Mutating a nanobody against a DUF3764 family protein

The target is a DUF3764 family protein from an Ignavibacteriota bacterium.

Target sequence, possibly one domain of the protein: MITIVFSHGVKDFTEWKKVYDANAEHRAKAGVNVTGLYQSVDDPNMVTIIGNVPSVEDFNNFNSDPELISEMQKAGVTGIPEVKILNKVE

Starting nanobody, numbered sequentially along the chain: QVQLVESGGGLVQAGGSLRLSCAASRRPTFYGVYAWFRQAPGKEREFVAKISDTDGSTTYGDSVKGRFTISRDKGKNTVYLQMDSLKPEDTAVYYCAAVVFRRKGGTIRILGYWGQGTQVTVSS

Computed backbone of the complex, before any changes:
């Protein structure tokens, strides 16, 4: 079980959140378990998603989808998503 | 920064063949996938094929399976789509796409790139 910290900007959080909520089943089928959704204290349009995936391979397979990237941009994702892939120590 | 440029489109008779090329402006430093998509007038963009940059595994859309082959030449930073047994239904603008994982410090940046497209027209 691998922890993912996935961060990106959004054009409008309220509109992005609608699309985010609509994709819950897609995330679940892919083994993604979101444990928290956060906004930066300095910028409510900078979001961070913390969750779990079964493995690094599962994460890579997910995120190797050009159509997903296009859909994120349509949902108002701005800039380049940045991700940390972590092992839990404690 | 990666730029993708498609070439090799054109007019071809049904039953014929075409080979599309997609040249990348530089070699990615991290592995991901390359893909082809197509969009016919009045239709949604359709997945055609993808190839993993890491292990070379391929996946095809149902409508082209057995007729199209995606391949890559790592030495030339080029991805190909060999299209055989072409049908009028294959008429579309074909787009090359890529997802690149790029390390920056302790994080991974996920980058998507799309080409401008090349027209393929299959006459009956």
């Amino acid at each position: 079980m691998i922890t993912i910290v996935f961060s990106h900007g959004v054009k409008d959080f309220t509109e992005w959140k609608k699309v985010y909520d609509a994709n819950a089943e897609h995330r679940a089928k892919a083994g993604v378990n979101v444990t928290g959704l956060y906004q930066s204290v300095d910028d409510p349009n900078m979001v961070t998603i913390i969750g779990n995936v079964p493995s690094v391979e599962d994460f890579n397979n997910f995120n190797s989808d050009p159509e997903l990237i296009s859909e994120m941009q349509k949902a108002g994702v701005t800039g380049i998503p940045e991700v940390k892939i972590l092992n839990k120590v404690e | 920064q990666v730029q993708l440029v498609e070439s090799g489109g054109g007019l071809v008779q049904a039953g014929g063949s075409l080979r599309l090329s997609c040249a990348a402006s530089r070699r990615p430093t991290f592995y991901g996938v390359y893909a082809w998509f197509r969009q016919a007038p009045g239709k949604e963009r359709e997945f055609v094929a993808k190839i993993s940059d890491t292990d070379g595994s391929t996946t095809y859309g149902d409508s082209v399976k057995g007729r199209f082959t995606i391949s890559r030449d790592k030495g030339k930073n080029t991805v190909y789509l060999q299209m055989d047994s072409l049908k009028p239904e294959d008429t579309a603008v074909y787009y090359c796409a890529a997802v690149v994982f790029r390390r920056k410090g302790g994080t991974i940046r996920i980058l998507g790139y799309w080409g401008q497209g090349t027209q393929v027209t299959v006459s009956s």

All structures and binding effects described here come from computation, not from measurement.

Step 1. V33A/T54K, made in the starting nanobody, is predicted to strengthen binding. In CDR1, Val33 rests against target Ser64 and Pro66, whereas the smaller alanine keeps only Pro66. In CDR2, Thr54 has no stable partner, and its lysine replacement just reaches the oppositely charged target Glu57. Contacts also shift elsewhere, with binder Ala35, Phe37 and Phe47 meeting target Pro66, Ser70 and Glu67, respectively. The nanobody may settle more comfortably against this helix, though neither mutation can be credited alone. Both enter the parent sequence, the best design so far, on which the next step builds.

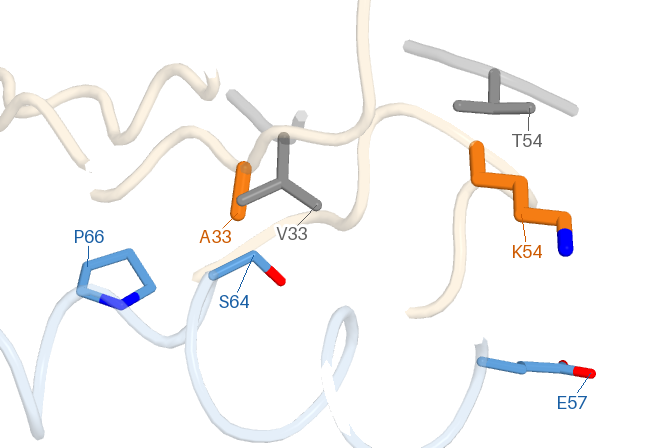
V33A/T54K near target Glu57, Ser64 and Pro66, with old side chains in gray, new ones in orange and target residues in blue. The close-ups each come from a single predicted structure, whose polar contacts are dashed; the text goes by what most predictions agree on, which may be fewer bonds.

Step 2. With T107I/I110D in CDR3, the nanobody is far less likely to bind, by the model. In the parent sequence, Thr107 touches target Glu82 and hydrogen-bonds to Lys84. Binder Ile110 nestles among target Phe6, Asn63 and Val83, and its backbone pairs with that of target Pro81. The variant cannot be placed reliably. Burying a charged aspartate in this largely nonpolar spot is a plausible cause, although the mutations are not separated. Neither is kept.

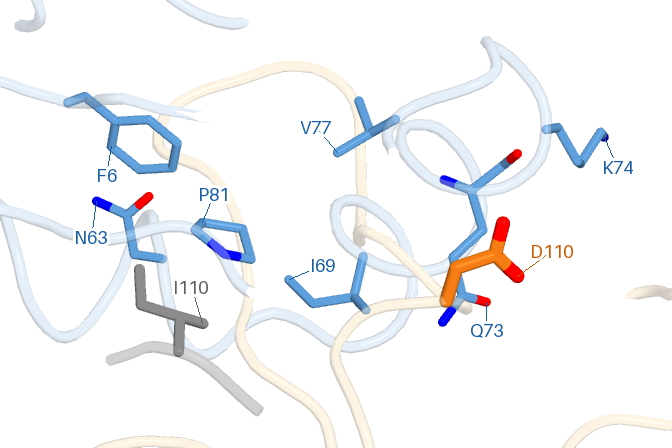
I110D, laid onto the parent's pose, with target Phe6, Asn63, Ile69 and Pro81 among the residues drawn.

Step 3. I108F gives a much poorer predicted binder. Ile108 of CDR3 makes a main-chain hydrogen bond with target Val83 and leans on Ile85, both in a strand. With phenylalanine, the model finds no convincing arrangement of the complex. Because this is a single mutation, the loss belongs to position 108, where the rigid ring may be too bulky to let the backbones pair. Isoleucine stays.

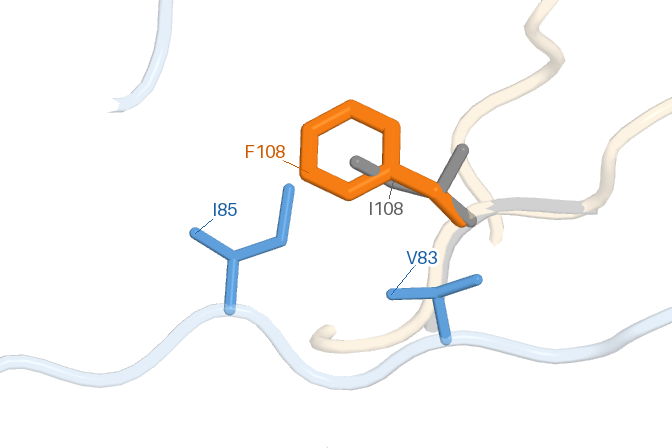
I108F beside target Val83 and Ile85.

Step 4. The CDR3 pair V99L/R109S is predicted to be severely damaging. Binder Val99 ordinarily sits against target Ser64, Pro66 and Ile69, while Arg109 lies along target Ile80 and forms a salt bridge with Glu82. No dependable complex emerges for the variant. Serine cannot supply the salt bridge, and the longer leucine may crowd the helix, so either could be responsible. The parent sequence is unchanged.

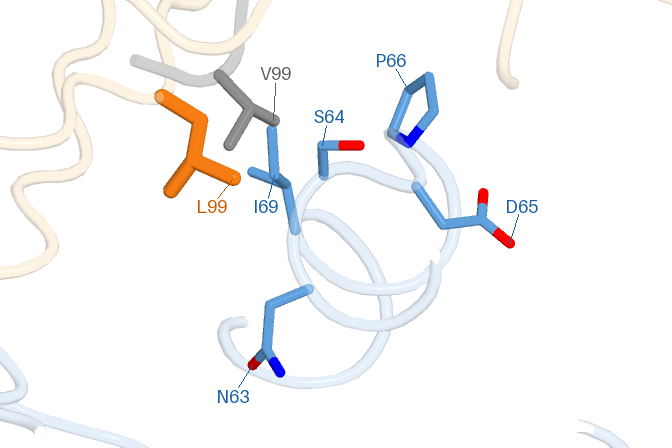
V99L with target Asn63, Ser64, Asp65, Pro66 and Ile69.

Step 5. Y34L/I108W is predicted to weaken binding. Tyr34 in CDR1 only grazes target Pro66, whereas Ile108 helps join CDR3 to the target strand at Val83 and Ile85. The variant's placement is too uncertain to read new contacts from it. The result fits the idea that a large aromatic side chain is unwelcome at binder position 108, but losing Tyr34 may matter too. Both mutations are dropped.

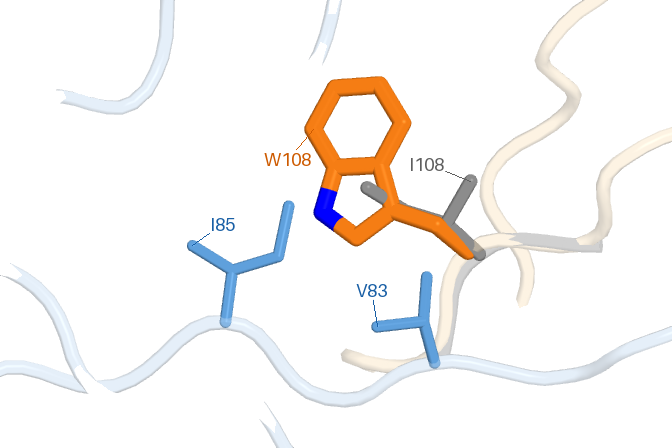
I108W next to target Val83 and Ile85.

Step 6. K54S/T107I is predicted to be tolerated, with essentially no change. Serine at binder position 54 gives up the lysine's faint contact with target Glu57. In CDR3, Ile107 loses threonine's hydrogen bond to target Lys84 but lies against both Glu82 and Lys84, and binder Phe101 gains target Phe59. Charged side chains have hydrocarbon stems, and contact with these may compensate for the missing bond. With no clear gain, the parent sequence stands.

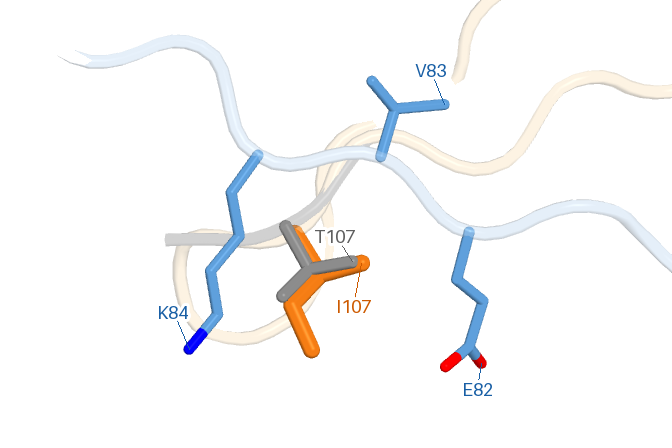
T107I alongside target Glu82, Val83 and Lys84.

Step 7. Introducing I108P/R109L makes the nanobody much less likely to bind, by the model. The original CDR3 residues provide a backbone hydrogen bond to target Val83, a salt bridge to Glu82 and contacts with Ile80 and Ile85. The variant has no trustworthy bound structure. Proline lacks an amide hydrogen and tends to disrupt strand pairing, while leucine has no charge, so each could undermine this stretch. The pair is discarded.

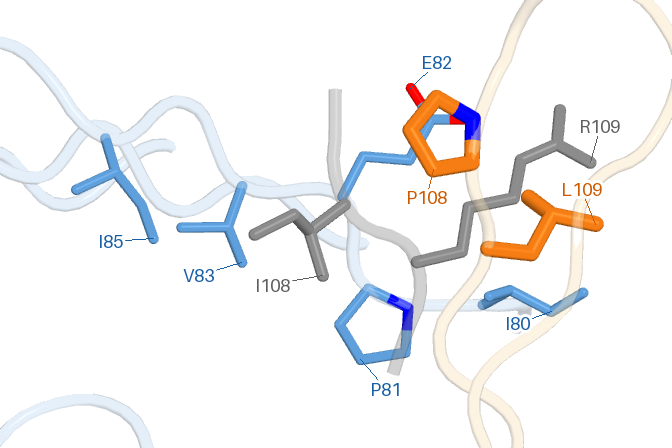
I108P/R109L, superimposed on the parent's pose, with target Ile80, Pro81, Glu82, Val83 and Ile85.

Step 8. S52R/S57A, both in CDR2, yields a better predicted binder. Neither serine has a lasting contact with the target. The much longer Arg52 hydrogen-bonds to target Asn61, Ala57 remains out of contact, and binder Phe101 picks up target Phe59. The arginine's reach offers a likely explanation, but an indirect effect of alanine on the loop cannot be excluded. Both mutations join the parent sequence.

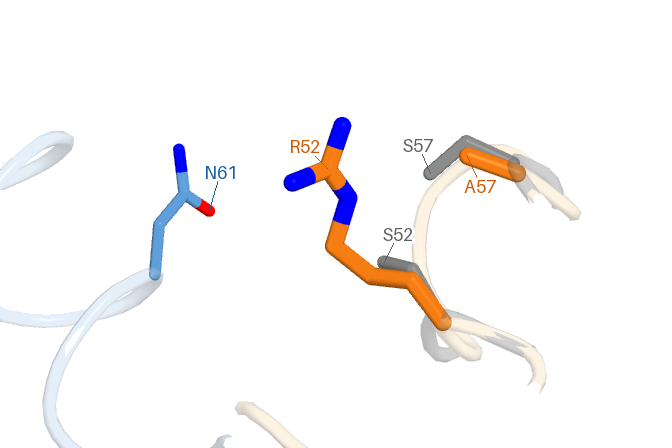
S52R/S57A with target Asn61.

Step 9. R52S/T107N is predicted to be damaging. Returning binder position 52 to serine removes the hydrogen bond to target Asn61. In CDR3, Asn107 hydrogen-bonds to target Glu82 as well as Lys84, where threonine bonds only to the latter. Exposed hydrogen bonds compete with water and often add little, so the new one may not offset the loss in CDR2. The parent sequence keeps Arg52 and Thr107.

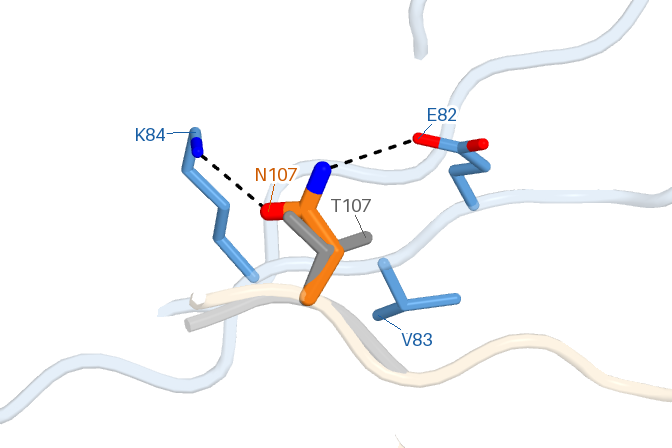
T107N near target Glu82, Val83 and Lys84.

Step 10. For Y34Q/R52K, the model predicts weaker binding. Gln34 in CDR1 brushes target Pro66 as lightly as tyrosine does, while Lys52 fails to hold target Asn61. Binder Lys50 also loses touch with target Pro66, although binder Ala33 and Arg45 gain hydrogen bonds involving the backbone, to target Ser64 and Lys74. Positive charge alone may be insufficient at position 52, with arginine's broad guanidinium group the better donor, but Y34Q clouds that inference. Neither mutation is retained.

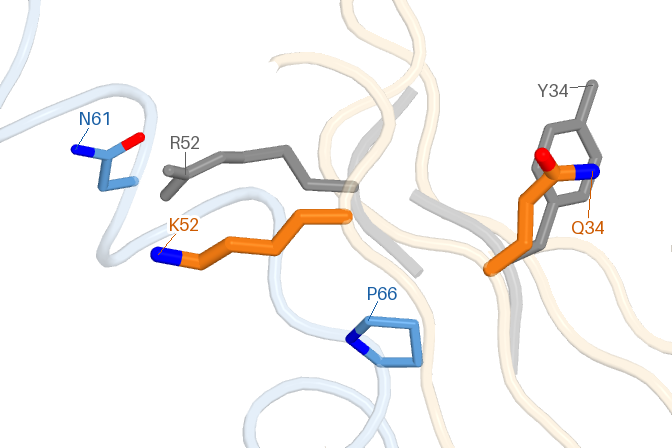
Y34Q/R52K with target Asn61 and Pro66.

Step 11. V99L/G106N makes a far poorer predicted binder. In CDR3, Leu99 still meets target Ser64 and Ile69 but exchanges Pro66 for Asp65. Asn106, like the glycine before it, only skims target Val83 and Lys84. Among other shifts, binder Arg45 loses a hydrogen bond to target Ser70, and Phe101 parts from target Phe59. As V99L also features in step 4, leucine may fit the helix badly, though replacing a flexible glycine could strain the loop. The parent sequence remains.

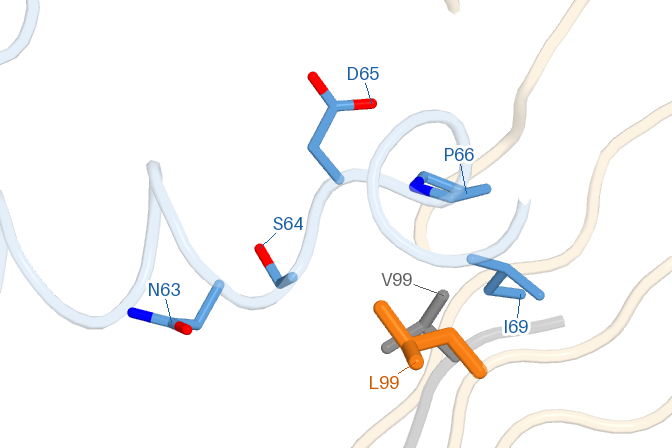
V99L among target Asn63, Ser64, Asp65, Pro66 and Ile69.

Step 12. V99H/R109V is predicted to weaken binding sharply. Histidine puts a larger, polar ring where binder Val99 fits against target Ser64, Pro66 and Ile69. Valine at binder position 109 removes the charge that pairs with target Glu82. The model cannot settle on a bound arrangement, so these remain inferences from the parent's contacts. Both mutations are set aside.

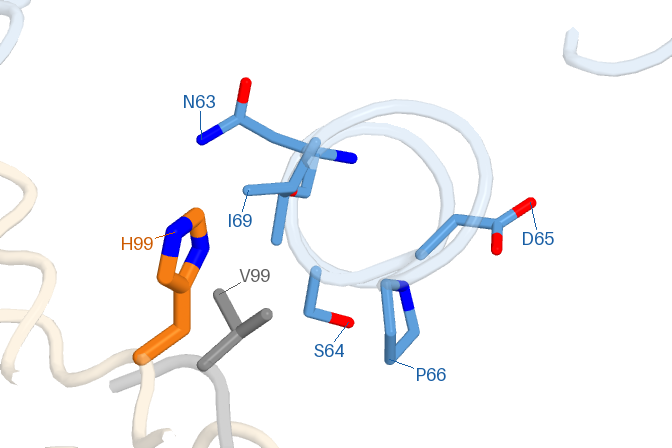
V99H with target Asn63, Ser64, Asp65, Pro66 and Ile69.

Step 13. T107V leaves the nanobody about as likely to bind, by the model. Valine has nearly threonine's shape, with a methyl in place of the hydroxyl. It touches target Glu82 and Lys84 without the former hydrogen bond to Lys84. This single mutation suggests that nonpolar contact serves about as well as that bond at this CDR3 position. It is not carried forward.

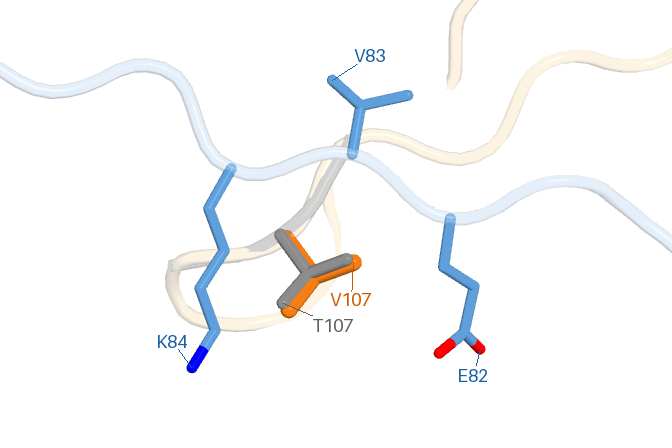
T107V beside target Glu82, Val83 and Lys84.

Step 14. The combination Y31S/K50L is predicted to be highly damaging. Tyr31 in CDR1 rests on target Asn60, and Lys50 in CDR2 forms salt bridges with target Asp65 and Glu67 while touching Pro66. No credible complex is obtained after the change. Leaving those acidic residues without their positive partner is a reasonable explanation, though the tyrosine's share is unresolved. The parent sequence is kept.

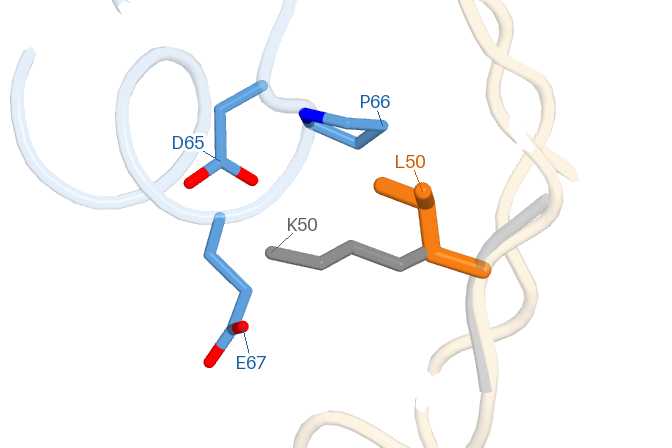
K50L, laid onto the parent's pose, with target Asp65, Pro66 and Glu67.

Step 15. With T107I/G112L, the nanobody is more likely to bind, by the model. Ile107 again trades a hydrogen bond for nonpolar contact along target Glu82 and Lys84. Further along CDR3, Gly112 scarcely reaches target Ile69, whereas leucine lies against both Ile69 and Ser70. The gain comes despite the loss of binder Phe101's contact with target Phe59 and Trp114's hydrogen bond to target Gln73. The neutral results in steps 6 and 13 hint that leucine helps by filling space beside the helix, but G112L is not tested alone. Both mutations pass into the parent sequence.

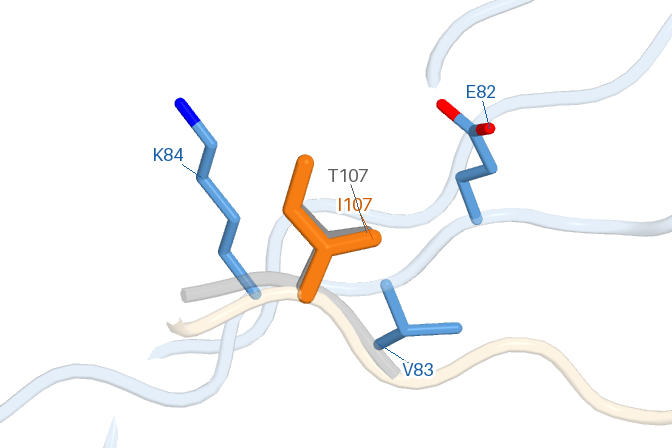
T107I with target Glu82, Val83 and Lys84.

Step 16. I107P/L111V produces a poorer predicted binder. Pro107 keeps the contact with target Glu82 but loses Lys84, while Val111 touches target Ile80 just as leucine does. Proline may distort CDR3 next to its backbone pairing with the target, and the shorter valine could also cover that surface less well. The pair is not adopted.

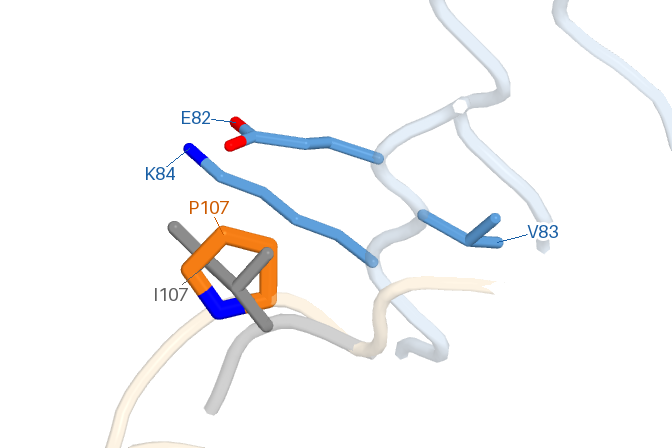
I107P near target Glu82, Val83 and Lys84.

Step 17. Y31I/R103P is predicted neither to strengthen nor to weaken binding appreciably. In CDR1, isoleucine gives up Tyr31's contact with target Asn60. In CDR3, proline loses Arg103's glancing contact with target Ile85. Both positions appear peripheral, which adds to the suspicion that losing Lys50 matters most in step 14. The parent sequence does not change.

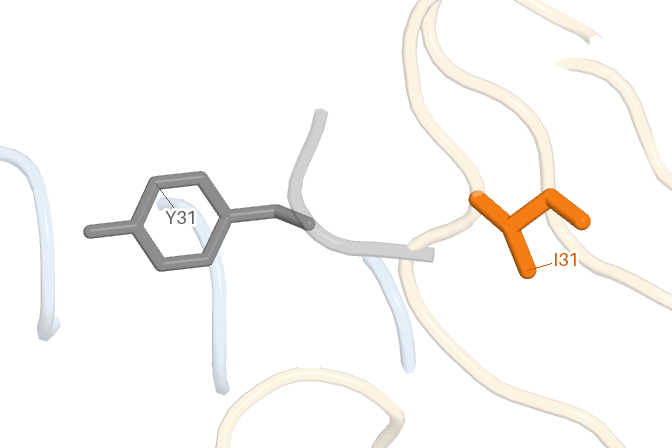
Y31I, with the old binder laid onto the new pose and no target residue near enough to draw.

Step 18. G32Q is predicted to be advantageous. Gly32 in CDR1 has no persistent target contact, whereas glutamine extends to target Ser64. Binder Phe101 regains target Phe59 and Leu112 adds target Pro66, while Tyr31 lets go of target Asn60. The improvement belongs to this mutation alone, and may come from the added contact, a less flexible loop or both. Gln32 becomes part of the parent sequence.

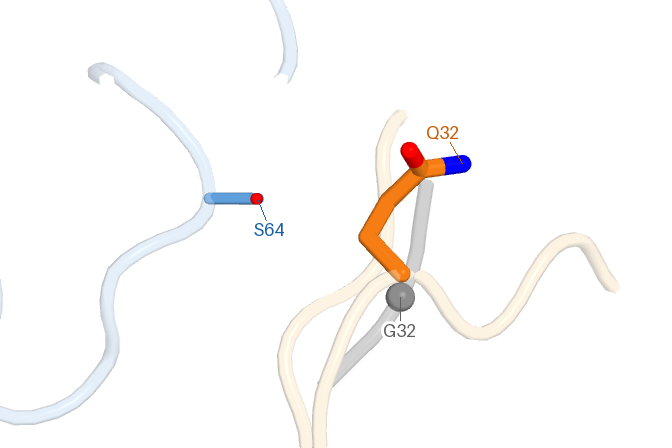
G32Q beside target Ser64.

Step 19. G106N/L111V gives a comparable predicted binder. In CDR3, Asn106 stays at the fringe of target Val83 and Lys84, as glycine does, and Val111 preserves the contact with target Ile80. Binder Arg109 loses some close contact with target Glu82. Tolerance of this pair points toward V99L in step 11 and I107P in step 16 as the likelier sources of harm, although the parent sequences differ. Neither mutation is taken up.

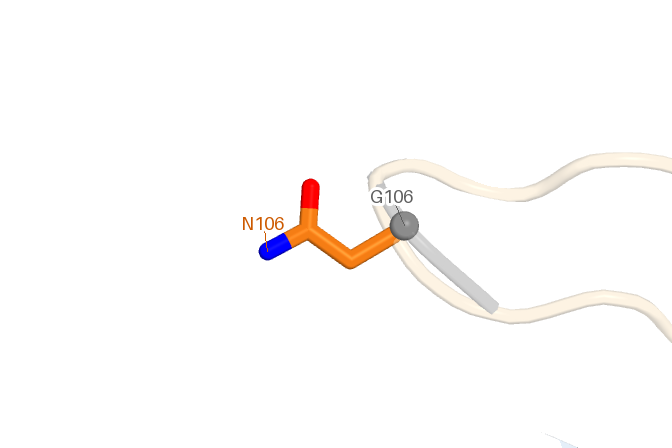
G106N, with no target residue close enough to be drawn.

The best design overall comes from step 18 and carries G32Q/V33A/S52R/T54K/S57A/T107I/G112L. It is a far better predicted binder than the starting nanobody, and its interface is modelled with confidence.

Final sequence: QVQLVESGGGLVQAGGSLRLSCAASRRPTFYQAYAWFRQAPGKEREFVAKIRDKDGATTYGDSVKGRFTISRDKGKNTVYLQMDSLKPEDTAVYYCAAVVFRRKGGIIRILLYWGQGTQVTVSS

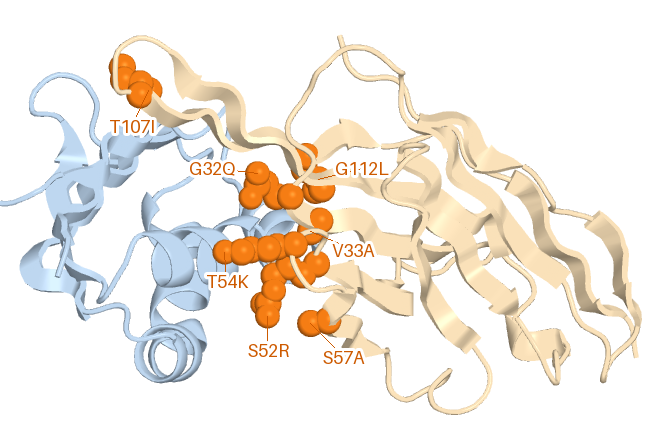
The whole final complex, with the target in pale blue, the binder in pale orange and side chains that differ from the start as orange spheres.

Against this target, the predictions favor a CDR3 that runs along target Ile80 to Ile85, with binder Ile108 and Ile110 bonding through their backbones to target Val83 and Pro81. Their branched, nonpolar side chains suit the surface formed by target Phe6, Phe59, Val83 and Ile85. Between them, binder Arg109 supplies a positive charge for target Glu82. The flanks appear more forgiving, with threonine, valine or isoleucine accepted at binder position 107, and leucine or valine at 111.

Around target Pro66, the predictions favor compact binder residues such as Ala33, Ala35 and Val99, with Lys50 pairing with the acidic target Asp65 and Glu67. Binder Phe101 lays an aromatic ring against the neighboring helix. The improved designs also place longer side chains where short ones fall short of the target: Gln32 at target Ser64, Arg52 at target Asn61, and Leu112 at target Ile69 and Ser70. Of these, only Gln32 has its predicted benefit isolated.

The predictions argue most directly against an aromatic ring at binder position 108. On the evidence of paired mutations, they also disfavor proline at 107 or 108, aspartate at 110, larger residues at 99, and replacing Lys50, Arg52 or Arg109. They favor preserving the strand pairing and salt bridges while adding contact around them.